# Mutating a nanobody against an SH3b domain-containing protein

The target is an SH3b domain-containing protein from a Pseudonocardiales bacterium.

Target sequence: MGASTVVACGVSYPAKDPSGWHRFPANTVTLRSGPSNSCIQTGQGMHDQLAQYLCYTPGEGGTWTFLRNASTGEQGWVRDDLLSGGGSQVPCEDNPPPAFVNPS

Starting nanobody, numbered sequentially along the chain: EVQLLESGGGEVQPGGSLRLSCAASGSIISEHSMSWYRQAPGKQREWVSTILSEGGTDYAESVKGRFTISRDNAKNTLYLQMSSLRAEDTAVYYCARQHFGDPGSGTKQYYWGQGTLVTVKP

Computed backbone of the complex, before any changes:
Amino acid sequence: MGASTVVACGVSYPAKDPSGWHRFPANTVTLRSGPSNSCIQTGQGMHDQLAQYLCYTPGEGGTWTFLRNASTGEQGWVRDDLLSGGGSQVPCEDNPPPAFVNPS
Amino acid sequence: EVQLLESGGGEVQPGGSLRLSCAASGSIISEHSMSWYRQAPGKQREWVSTILSEGGTDYAESVKGRFTISRDNAKNTLYLQMSSLRAEDTAVYYCARQHFGDPGSGTKQYYWGQGTLVTVKP
């Protein structure tokens, strides 16, 4: 593996965000196995489906939210610029890793 | 540098309407997720609405059906059309752009405007 900041695909976190239900603002919002475009798709969100935000972490390009699509049962990471209000405001870790910059 | 300037606030009677504007410079707003927030005296800033780069929109439940977010890409301007205004809508309204894709975007940071005051009179 390279010497760059490790992108953790396949990592999940417990619910830490108490903000309740959120809607997807667009169709075909991709849920991924980690906070990077290099991680495989684990699901999707469709307009007006409900999501539970769980927490956020830095990832490729910016911060990503780990969430559960309550309508489908799928879980995954979504870019915060694809979510209402920029996604979760609760970090997954108390001291989150630095943002991943692909490919550096 | 990114600058956001809100306007259109003022005093209005209950049931009235206002349109807020957010003129942007130093950034093409159609390429970014844009949001409105508001802050009433003594309360925390709360999310009102978001429009995504590709045009998808969402609203806080307290304003859904009464407020409409939109943008004019030729004018690089974000709008919030507010109708059926209520006393609880009294707040300073802020335009925001997320830092996603920018240097230093690994934190929850936004570009903010200065805000525009909306007062719904009793």
């Amino acid at each position: 593996m390279g010497a760059s900041t490790v992108v953790a695909c396949g990592v999940s976190y417990p619910a830490k965000d108490p903000s309740g239900w959120h809607r997807f603002p667009a169709n075909t919002v991709t849920l991924r196995s980690g906070p990077s475009n290099s991680c495989i798709q684990t699901g999707q969100g469709m307009h007006d489906q409900l999501a539970q935000y769980l927490c956020y972490t830095p990832g490729e390009g910016g911060t990503w939210t780990f969430l559960r699509n309550a309508s489908t049962g799928e879980q995954g990471w979504v870019r915060d610029d694809l979510l209402s209000g920029g996604g979760s405001q609760v970090p997954c870790e108390d001291n989150p890793p630095p943002a991943f910059v692909n490919p550096s | 540098e990114v600058q956001l300037l809100e306007s259109g606030g003022g005093e209005v009677q209950p049931g009235g309407s206002l349109r807020l504007s957010c003129a942007a410079s130093g950034s093409i707003i159609s390429e970014h997720s844009m949001s409105w927030y508001r802050q009433a005296p003594g309360k925390q800033r709360e999310w009102v609405s978001t429009i995504l780069s590709e045009g998808g929109t969402d609203y806080a439940e307290s304003v859904k059906g009464r407020f409409t977010i939109s943008r004019d890409n030729a004018k690089n301007t974000l709008y919030l059309q507010m109708s059926s205004l209520r006393a609880e809508d009294t707040a300073v309204y802020y335009c925001a752009r997320q830092h996603f894709g920018d240097p230093g975007s690994g934190t929850k940071q936004y570009y903010w405007g200065q805000g525009t005051l909306v007062t719904v009179k009793p």

All structures and binding outcomes here are computer predictions, not measurements.

## Mutant 1

Is the nanobody predicted to bind worse after mutating its serine 33 to histidine?

Yes, far worse. Ser33, in CDR1, rests against the target's Asp81, and with histidine there the model finds no reliable binding arrangement. The ring may be too large for a space that suits serine. The starting design remains the current lead.

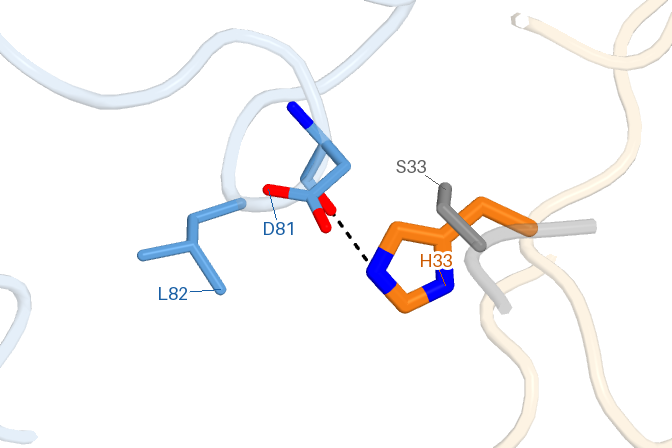
Serine 33 to histidine near target Asp81 and Leu82, with the old side chain gray, the new one orange and target residues blue. Dashes in these pictures mark polar contacts in a single prediction; the text counts only contacts that most of the models share.

## Mutant 2

Is predicted binding lost with aspartate 58 to asparagine and phenylalanine 100 to tyrosine?

Yes, it declines sharply. Binder Asp58 lies against target Pro25 and hydrogen-bonds to Ser84, while binder Phe100 nestles among target Gly61, Gly62, Arg79 and Asp81. The mutant cannot be placed with confidence. Removing a charge and adding a hydroxyl both look modest, but either or both could be responsible.

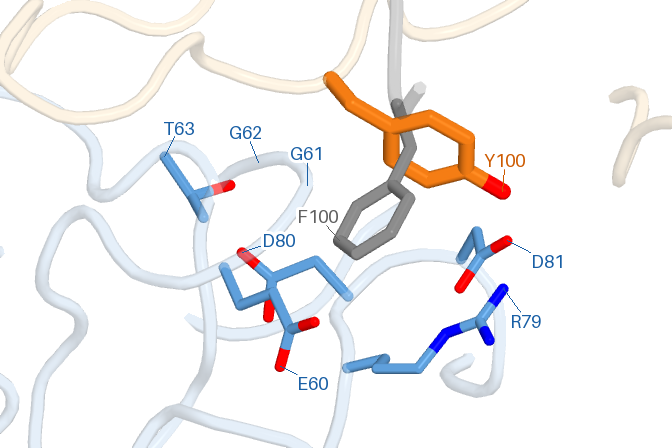
Phenylalanine 100 to tyrosine, overlaid on the earlier pose, near target Gly61, Gly62, Arg79 and Asp81.

## Mutant 3

Do glutamine 98 to serine and serine 105 to proline give a better predicted binder than the current lead?

Yes, and both mutations are carried forward. Binder Gln98 touches target Asp80, whereas Ser98 has no lasting contact. Pro105 trades serine's hydrogen bond to the backbone of target Gly61 for glancing contact with target Ala99, Phe100 and Val101. Binder Tyr110 also loses its hydrogen bond to target Gln89.

These contacts do not explain the gain. Proline may stiffen CDR3 helpfully, but neither mutation can be credited alone.

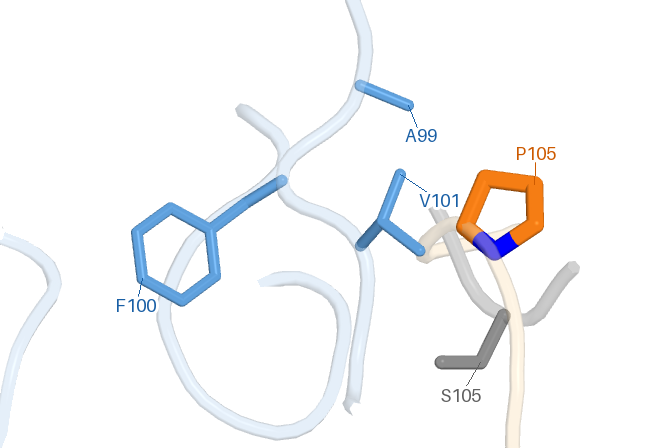
Serine 105 to proline near target Ala99, Phe100 and Val101, with the old binder overlaid on the new pose.

## Mutant 4

Are glycine 56 to valine and proline 103 to asparagine a help, a hindrance or neither for predicted binding?

A major hindrance. In the current lead, Gly56 grazes target Pro25 and Pro103 sits against target Ser104. The mutant yields no trustworthy pose. Glycine permits unusual backbone angles and proline restricts them, so either replacement could alter a loop's shape.

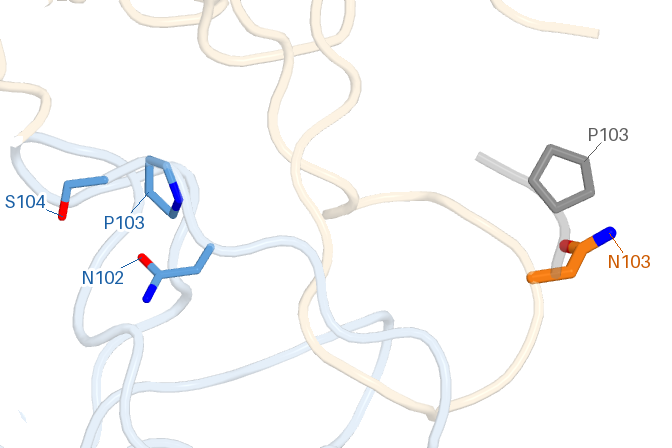
Binder proline 103 to asparagine, beside the target's Asn102, Pro103 and Ser104.

## Mutant 5

Do proline 103 to leucine and threonine 107 to asparagine make the modelled association less stable?

Yes, much less stable. Leu103 loses proline's contact with target Ser104, Asn107 brushes target Thr63 just as threonine does, and the nanobody shifts on the target. Like mutant 4, this suggests that binder Pro103 matters, although a second mutation clouds both cases.

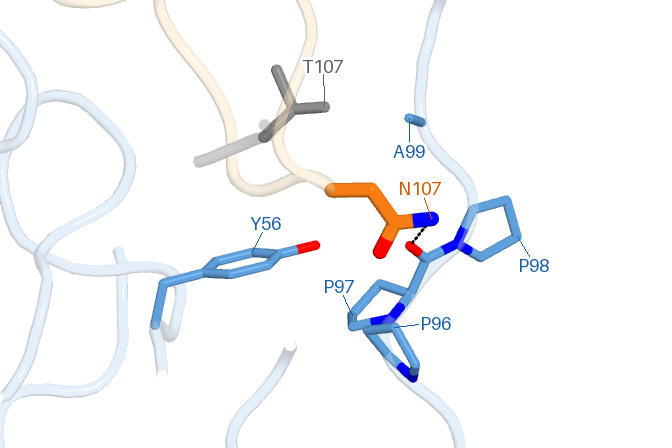
Threonine 107 to asparagine near target Tyr56 and Pro96 to Ala99, with the old binder overlaid on the new pose.

## Mutant 6

Which way does predicted affinity move with aspartate 102 to leucine and glycine 106 to tyrosine?

Steeply downward. The backbone of binder Asp102 hydrogen-bonds to target Asn102, and binder Gly106 skims target Gly62, Thr63, Ala99 and Phe100. Neither replacement keeps a steady contact. Binder Phe100 gains contact with target Thr63, but the two bulky new side chains apparently find nowhere useful to sit.

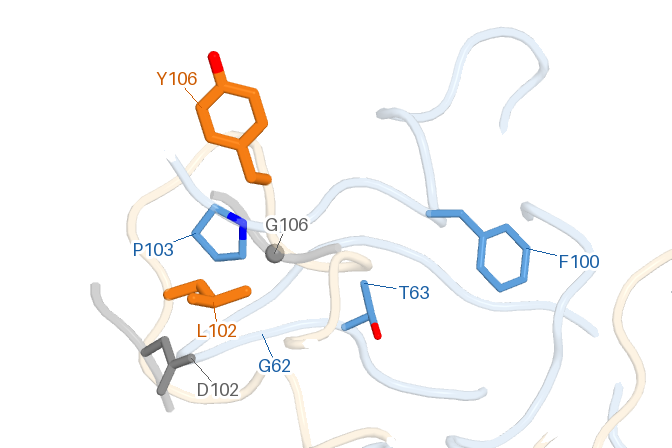
Glycine 106 to tyrosine and aspartate 102 to leucine, with target Gly62, Thr63, Phe100 and Pro103.

## Mutant 7

Is the nanobody expected to bind worse than the current lead after glutamate 54 to aspartate and glycine 104 to threonine?

Yes, it is. Glu54 has no steady partner, and Asp54 only just reaches target Ala26. Binder Gly104 shares a backbone hydrogen bond with target Asn102, which Thr104 lacks. Branched threonine may disfavor the backbone shape that bond needs, though its effect is not isolated. New contact between binder Phe100 and target Trp64 does not rescue the mutant.

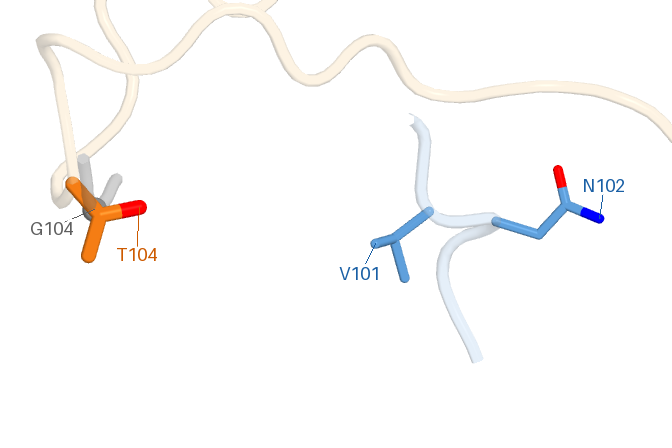
Glycine 104 to threonine beside target Val101 and Asn102.

## Mutant 8

Is computed binding lost with proline 105 to phenylalanine and glycine 106 to aspartate?

Yes, it declines. Phe105 exchanges proline's light contact with target Ala99, Phe100 and Val101 for an equally light one with Gly62. Asp106 settles against target Pro58, where glycine merely skims nearby residues. A largely unused aromatic ring or an unpartnered charge may outweigh that added packing.

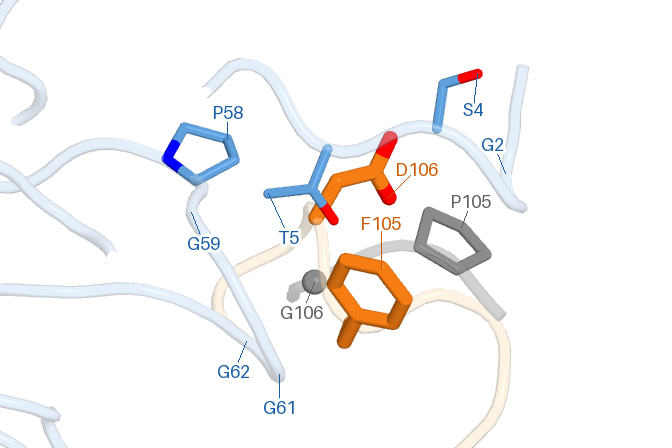
Proline 105 to phenylalanine and glycine 106 to aspartate, near target Pro58, Gly59, Gly61 and Gly62.

## Mutant 9

Does glycine 106 to proline give a better predicted binder than the current lead?

Yes, and this mutant becomes the current lead, keeping Ser98 and Pro105. In place of glycine's faint contacts, Pro106 fits against target Pro58 and Gly62. Elsewhere, binder Phe100 gains contact with target Trp64, binder Gln109 meets target Phe100, and binder Tyr110 hydrogen-bonds to the backbone of target Gly86.

The gain belongs to this single mutation. A compact nonpolar ring plausibly suits the proline and glycine surface, and consecutive prolines may hold CDR3 in a shape that brings its other residues into place.

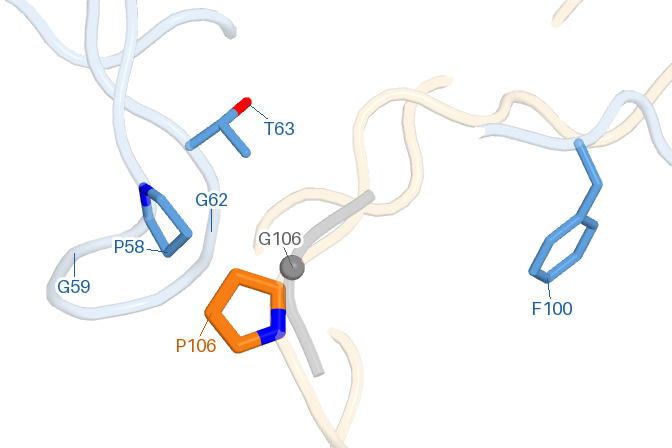
Glycine 106 to proline near target Pro58, Gly59, Gly62, Thr63 and Phe100.

## Mutant 10

Is leucine 52 to phenylalanine a help, a hindrance or neither for modelled binding?

A large hindrance. Leu52, in CDR2, lies against target Pro25 and Leu82. Phe52 keeps both and adds Leu83, but the nanobody moves. Binder Thr50 and Thr57 lose their hydrogen bonds to the backbones of target Gly85 and Pro25, and binder Gln109 leaves target Phe100. Although binder Ser33 gains a hydrogen bond to the backbone of target Asp81, the larger ring seems to push the interface out of register.

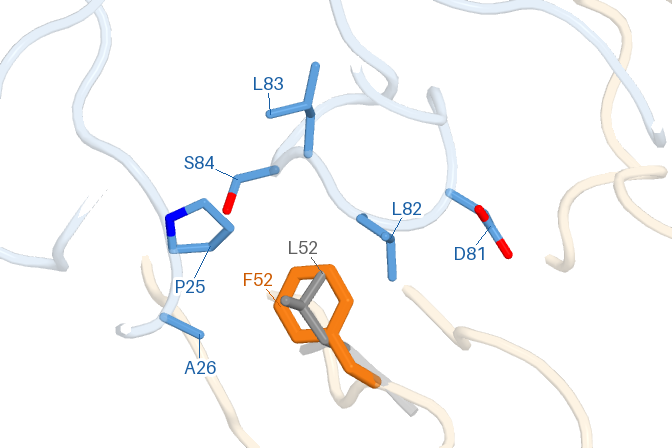
Leucine 52 to phenylalanine near target Pro25, Leu82 and Leu83.

## Mutant 11

Do leucine 52 to asparagine and phenylalanine 100 to leucine make the predicted complex less stable?

Yes, far less stable. No dependable pose emerges. Asparagine puts a polar group where leucine meets target Pro25 and Leu82, and Leu100 removes the ring that spans target Gly61, Gly62, Trp64, Arg79 and Asp81. This mutant alone cannot separate the two effects.

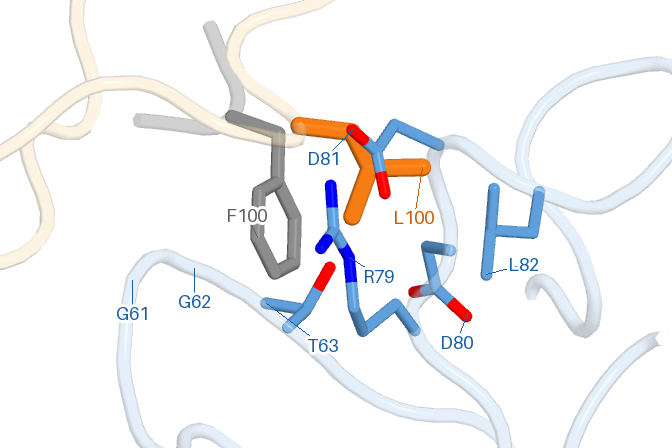
Phenylalanine 100 to leucine, overlaid on the earlier pose, near target Gly61, Gly62, Arg79 and Asp81.

## Mutant 12

Which way does computed affinity move with glycine 56 to phenylalanine and proline 106 to phenylalanine?

Far downward. Phe56 leans on target Ala26 instead of grazing Pro25, and neighboring binder Thr57 loses its backbone hydrogen bond with that proline. Phe106 contacts target Gly61 and Gly62 but gives up Pro58. Binder His99 gains packing and a hydrogen bond at target Thr63, yet the two large rings probably disturb their loops more than these contacts repay.

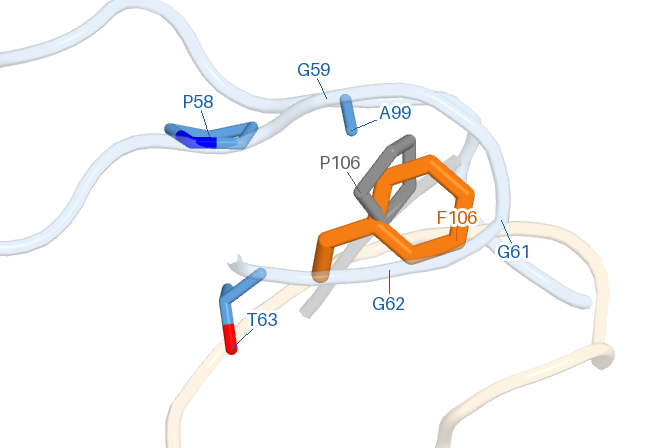
Proline 106 to phenylalanine near target Pro58, Gly61, Gly62 and Thr63.

## Mutant 13

Is the nanobody predicted to bind worse than the current lead after phenylalanine 100 to glutamine?

Yes, far worse. Gln100 keeps contact with target Asp81 but loses Gly61, Gly62, Trp64 and Arg79. This isolates the importance of binder Phe100. Glycines leave the target backbone exposed, and a flat ring probably covers that surface as a flexible polar chain cannot. Mutant 2 cautions that another aromatic residue need not serve equally well.

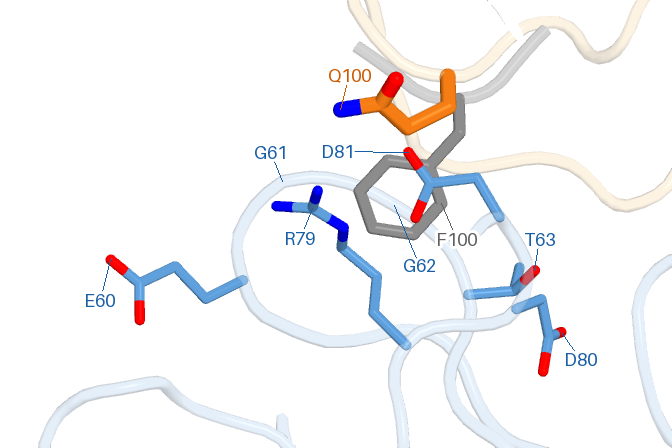
Phenylalanine 100 to glutamine near target Gly61, Gly62, Arg79 and Asp81.

## Mutant 14

Is predicted binding lost with aspartate 102 to proline and threonine 107 to lysine?

Yes, it falls greatly, and the model cannot place the mutant reliably. In the current lead, Asp102 has no steady target contact and Thr107 only brushes target Thr63, so direct contacts explain little. Another proline might distort CDR3, or the more positive charge might be unfavorable.

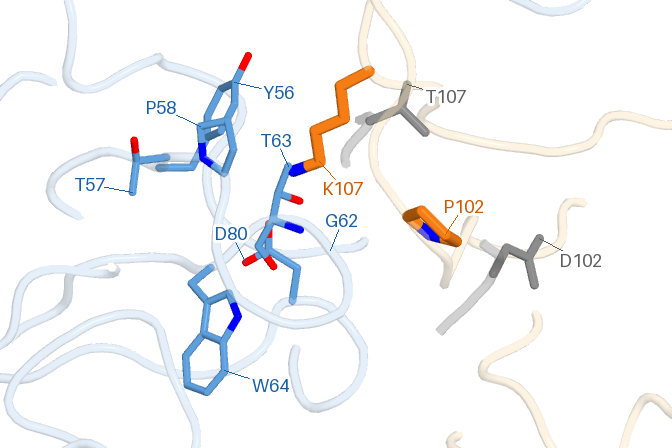
Threonine 107 to lysine and aspartate 102 to proline, overlaid on the earlier pose, with target Tyr56, Pro58, Thr63 and Asp80.

## Mutant 15

Do glycine 101 to leucine and lysine 108 to glutamine give a better predicted binder than the current lead?

No, a much poorer one, without a credible pose. Binder Gly101 shares a backbone hydrogen bond with target Gly61. Binder Lys108 lies along target Tyr56 and Thr63, forms a salt bridge with Asp80, and hydrogen-bonds to the backbones of Gly86 and Ser88. Neutral glutamine cannot form that salt bridge, and leucine may crowd the close backbone approach. Either could account for the loss.

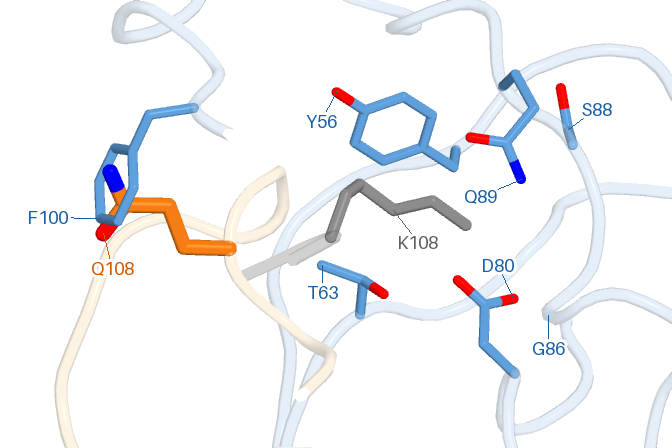
Lysine 108 to glutamine, overlaid on the earlier pose, near target Tyr56, Thr63, Asp80, Gly86 and Ser88.

## Mutant 16

Is leucine 52 to serine a help, a hindrance or neither for predicted binding?

Neither, really, and the current lead keeps Leu52. Ser52 retains contact with target Leu82 but loses Pro25, and binder Tyr110 loses its hydrogen bond to target Gly86. In apparent compensation, binder Ser53 forms hydrogen bonds with the backbone and side chain of target Asp81.

Position 52 thus accepts a small polar residue better than bulky phenylalanine. This hints that Leu100 is the greater problem in mutant 11, although asparagine need not behave like serine.

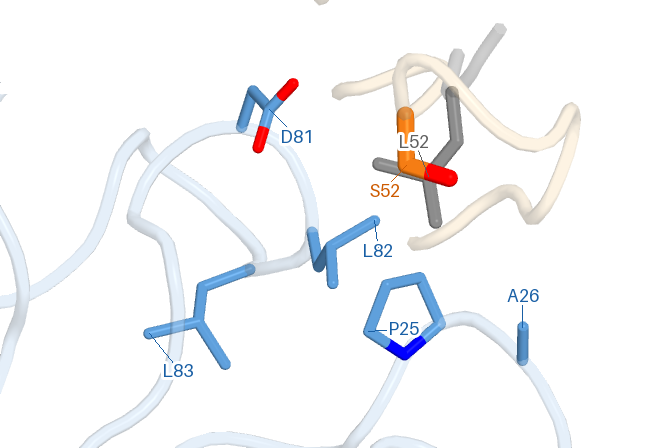
Leucine 52 to serine near target Pro25, Asp81 and Leu82.

## Mutant 17

Do serine 33 to arginine and aspartate 58 to threonine make the modelled association less stable?

Yes, much less stable, with no convincing pose. Arginine might seem a natural partner for target Asp81, which Ser33 touches, but like histidine it may be too large. Threonine may also fail to reproduce the hydrogen bond from binder Asp58 to target Ser84. Their separate effects remain unknown.

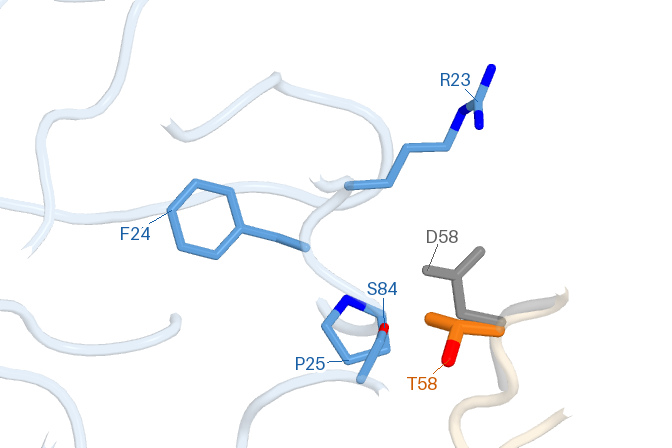
Aspartate 58 to threonine, overlaid on the earlier pose, near target Arg23, Pro25 and Ser84.

## What this target wants from a binder

The best predicted binder is mutant 9, which carries glutamine 98 to serine, serine 105 to proline and glycine 106 to proline. It ranks above the starting design, and its interface is modelled with confidence.

Final sequence: EVQLLESGGGEVQPGGSLRLSCAASGSIISEHSMSWYRQAPGKQREWVSTILSEGGTDYAESVKGRFTISRDNAKNTLYLQMSSLRAEDTAVYYCARSHFGDPGPPTKQYYWGQGTLVTVKP

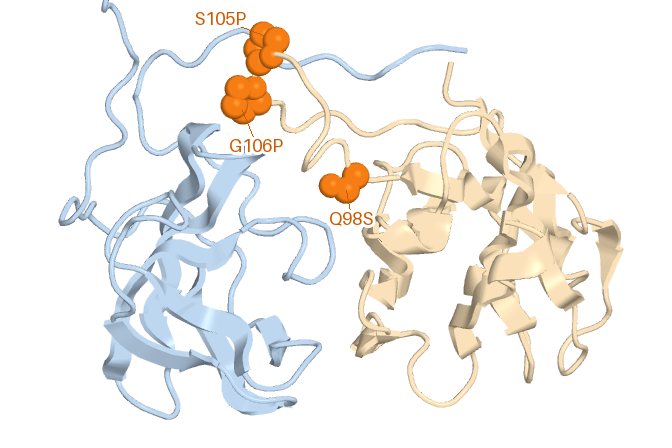
The final complex, with the target pale blue, the binder pale orange and side chains that differ from the start as orange spheres.

In CDR3, the predictions most clearly favor phenylalanine at 100, against target Gly61, Gly62, Trp64, Arg79 and Asp81, and compact proline at 106, against target Pro58 and Gly62. Paired mutations give less direct support to positively charged Lys108 facing target Asp80, to Ser98 with Pro105, and to keeping the binder's Gly101 through Gly104 intact.

Elsewhere, they favor a small residue at binder position 33 and leucine or serine at 52. The binder's Tyr37, Trp47, Thr50, Asp58 and Tyr110 hold the target's Ser84 to Gly86 loop through packing and hydrogen bonds, while binder Thr57 bonds to the backbone of target Pro25. None of these is tested by a single mutation.

The predictions argue against extra bulk at 33 and 52, against giving up the ring at 100 and, less certainly, against large side chains at 56 and 106. Several poorer mutants gain contacts, so a new contact seems worthwhile only when the surrounding fit survives.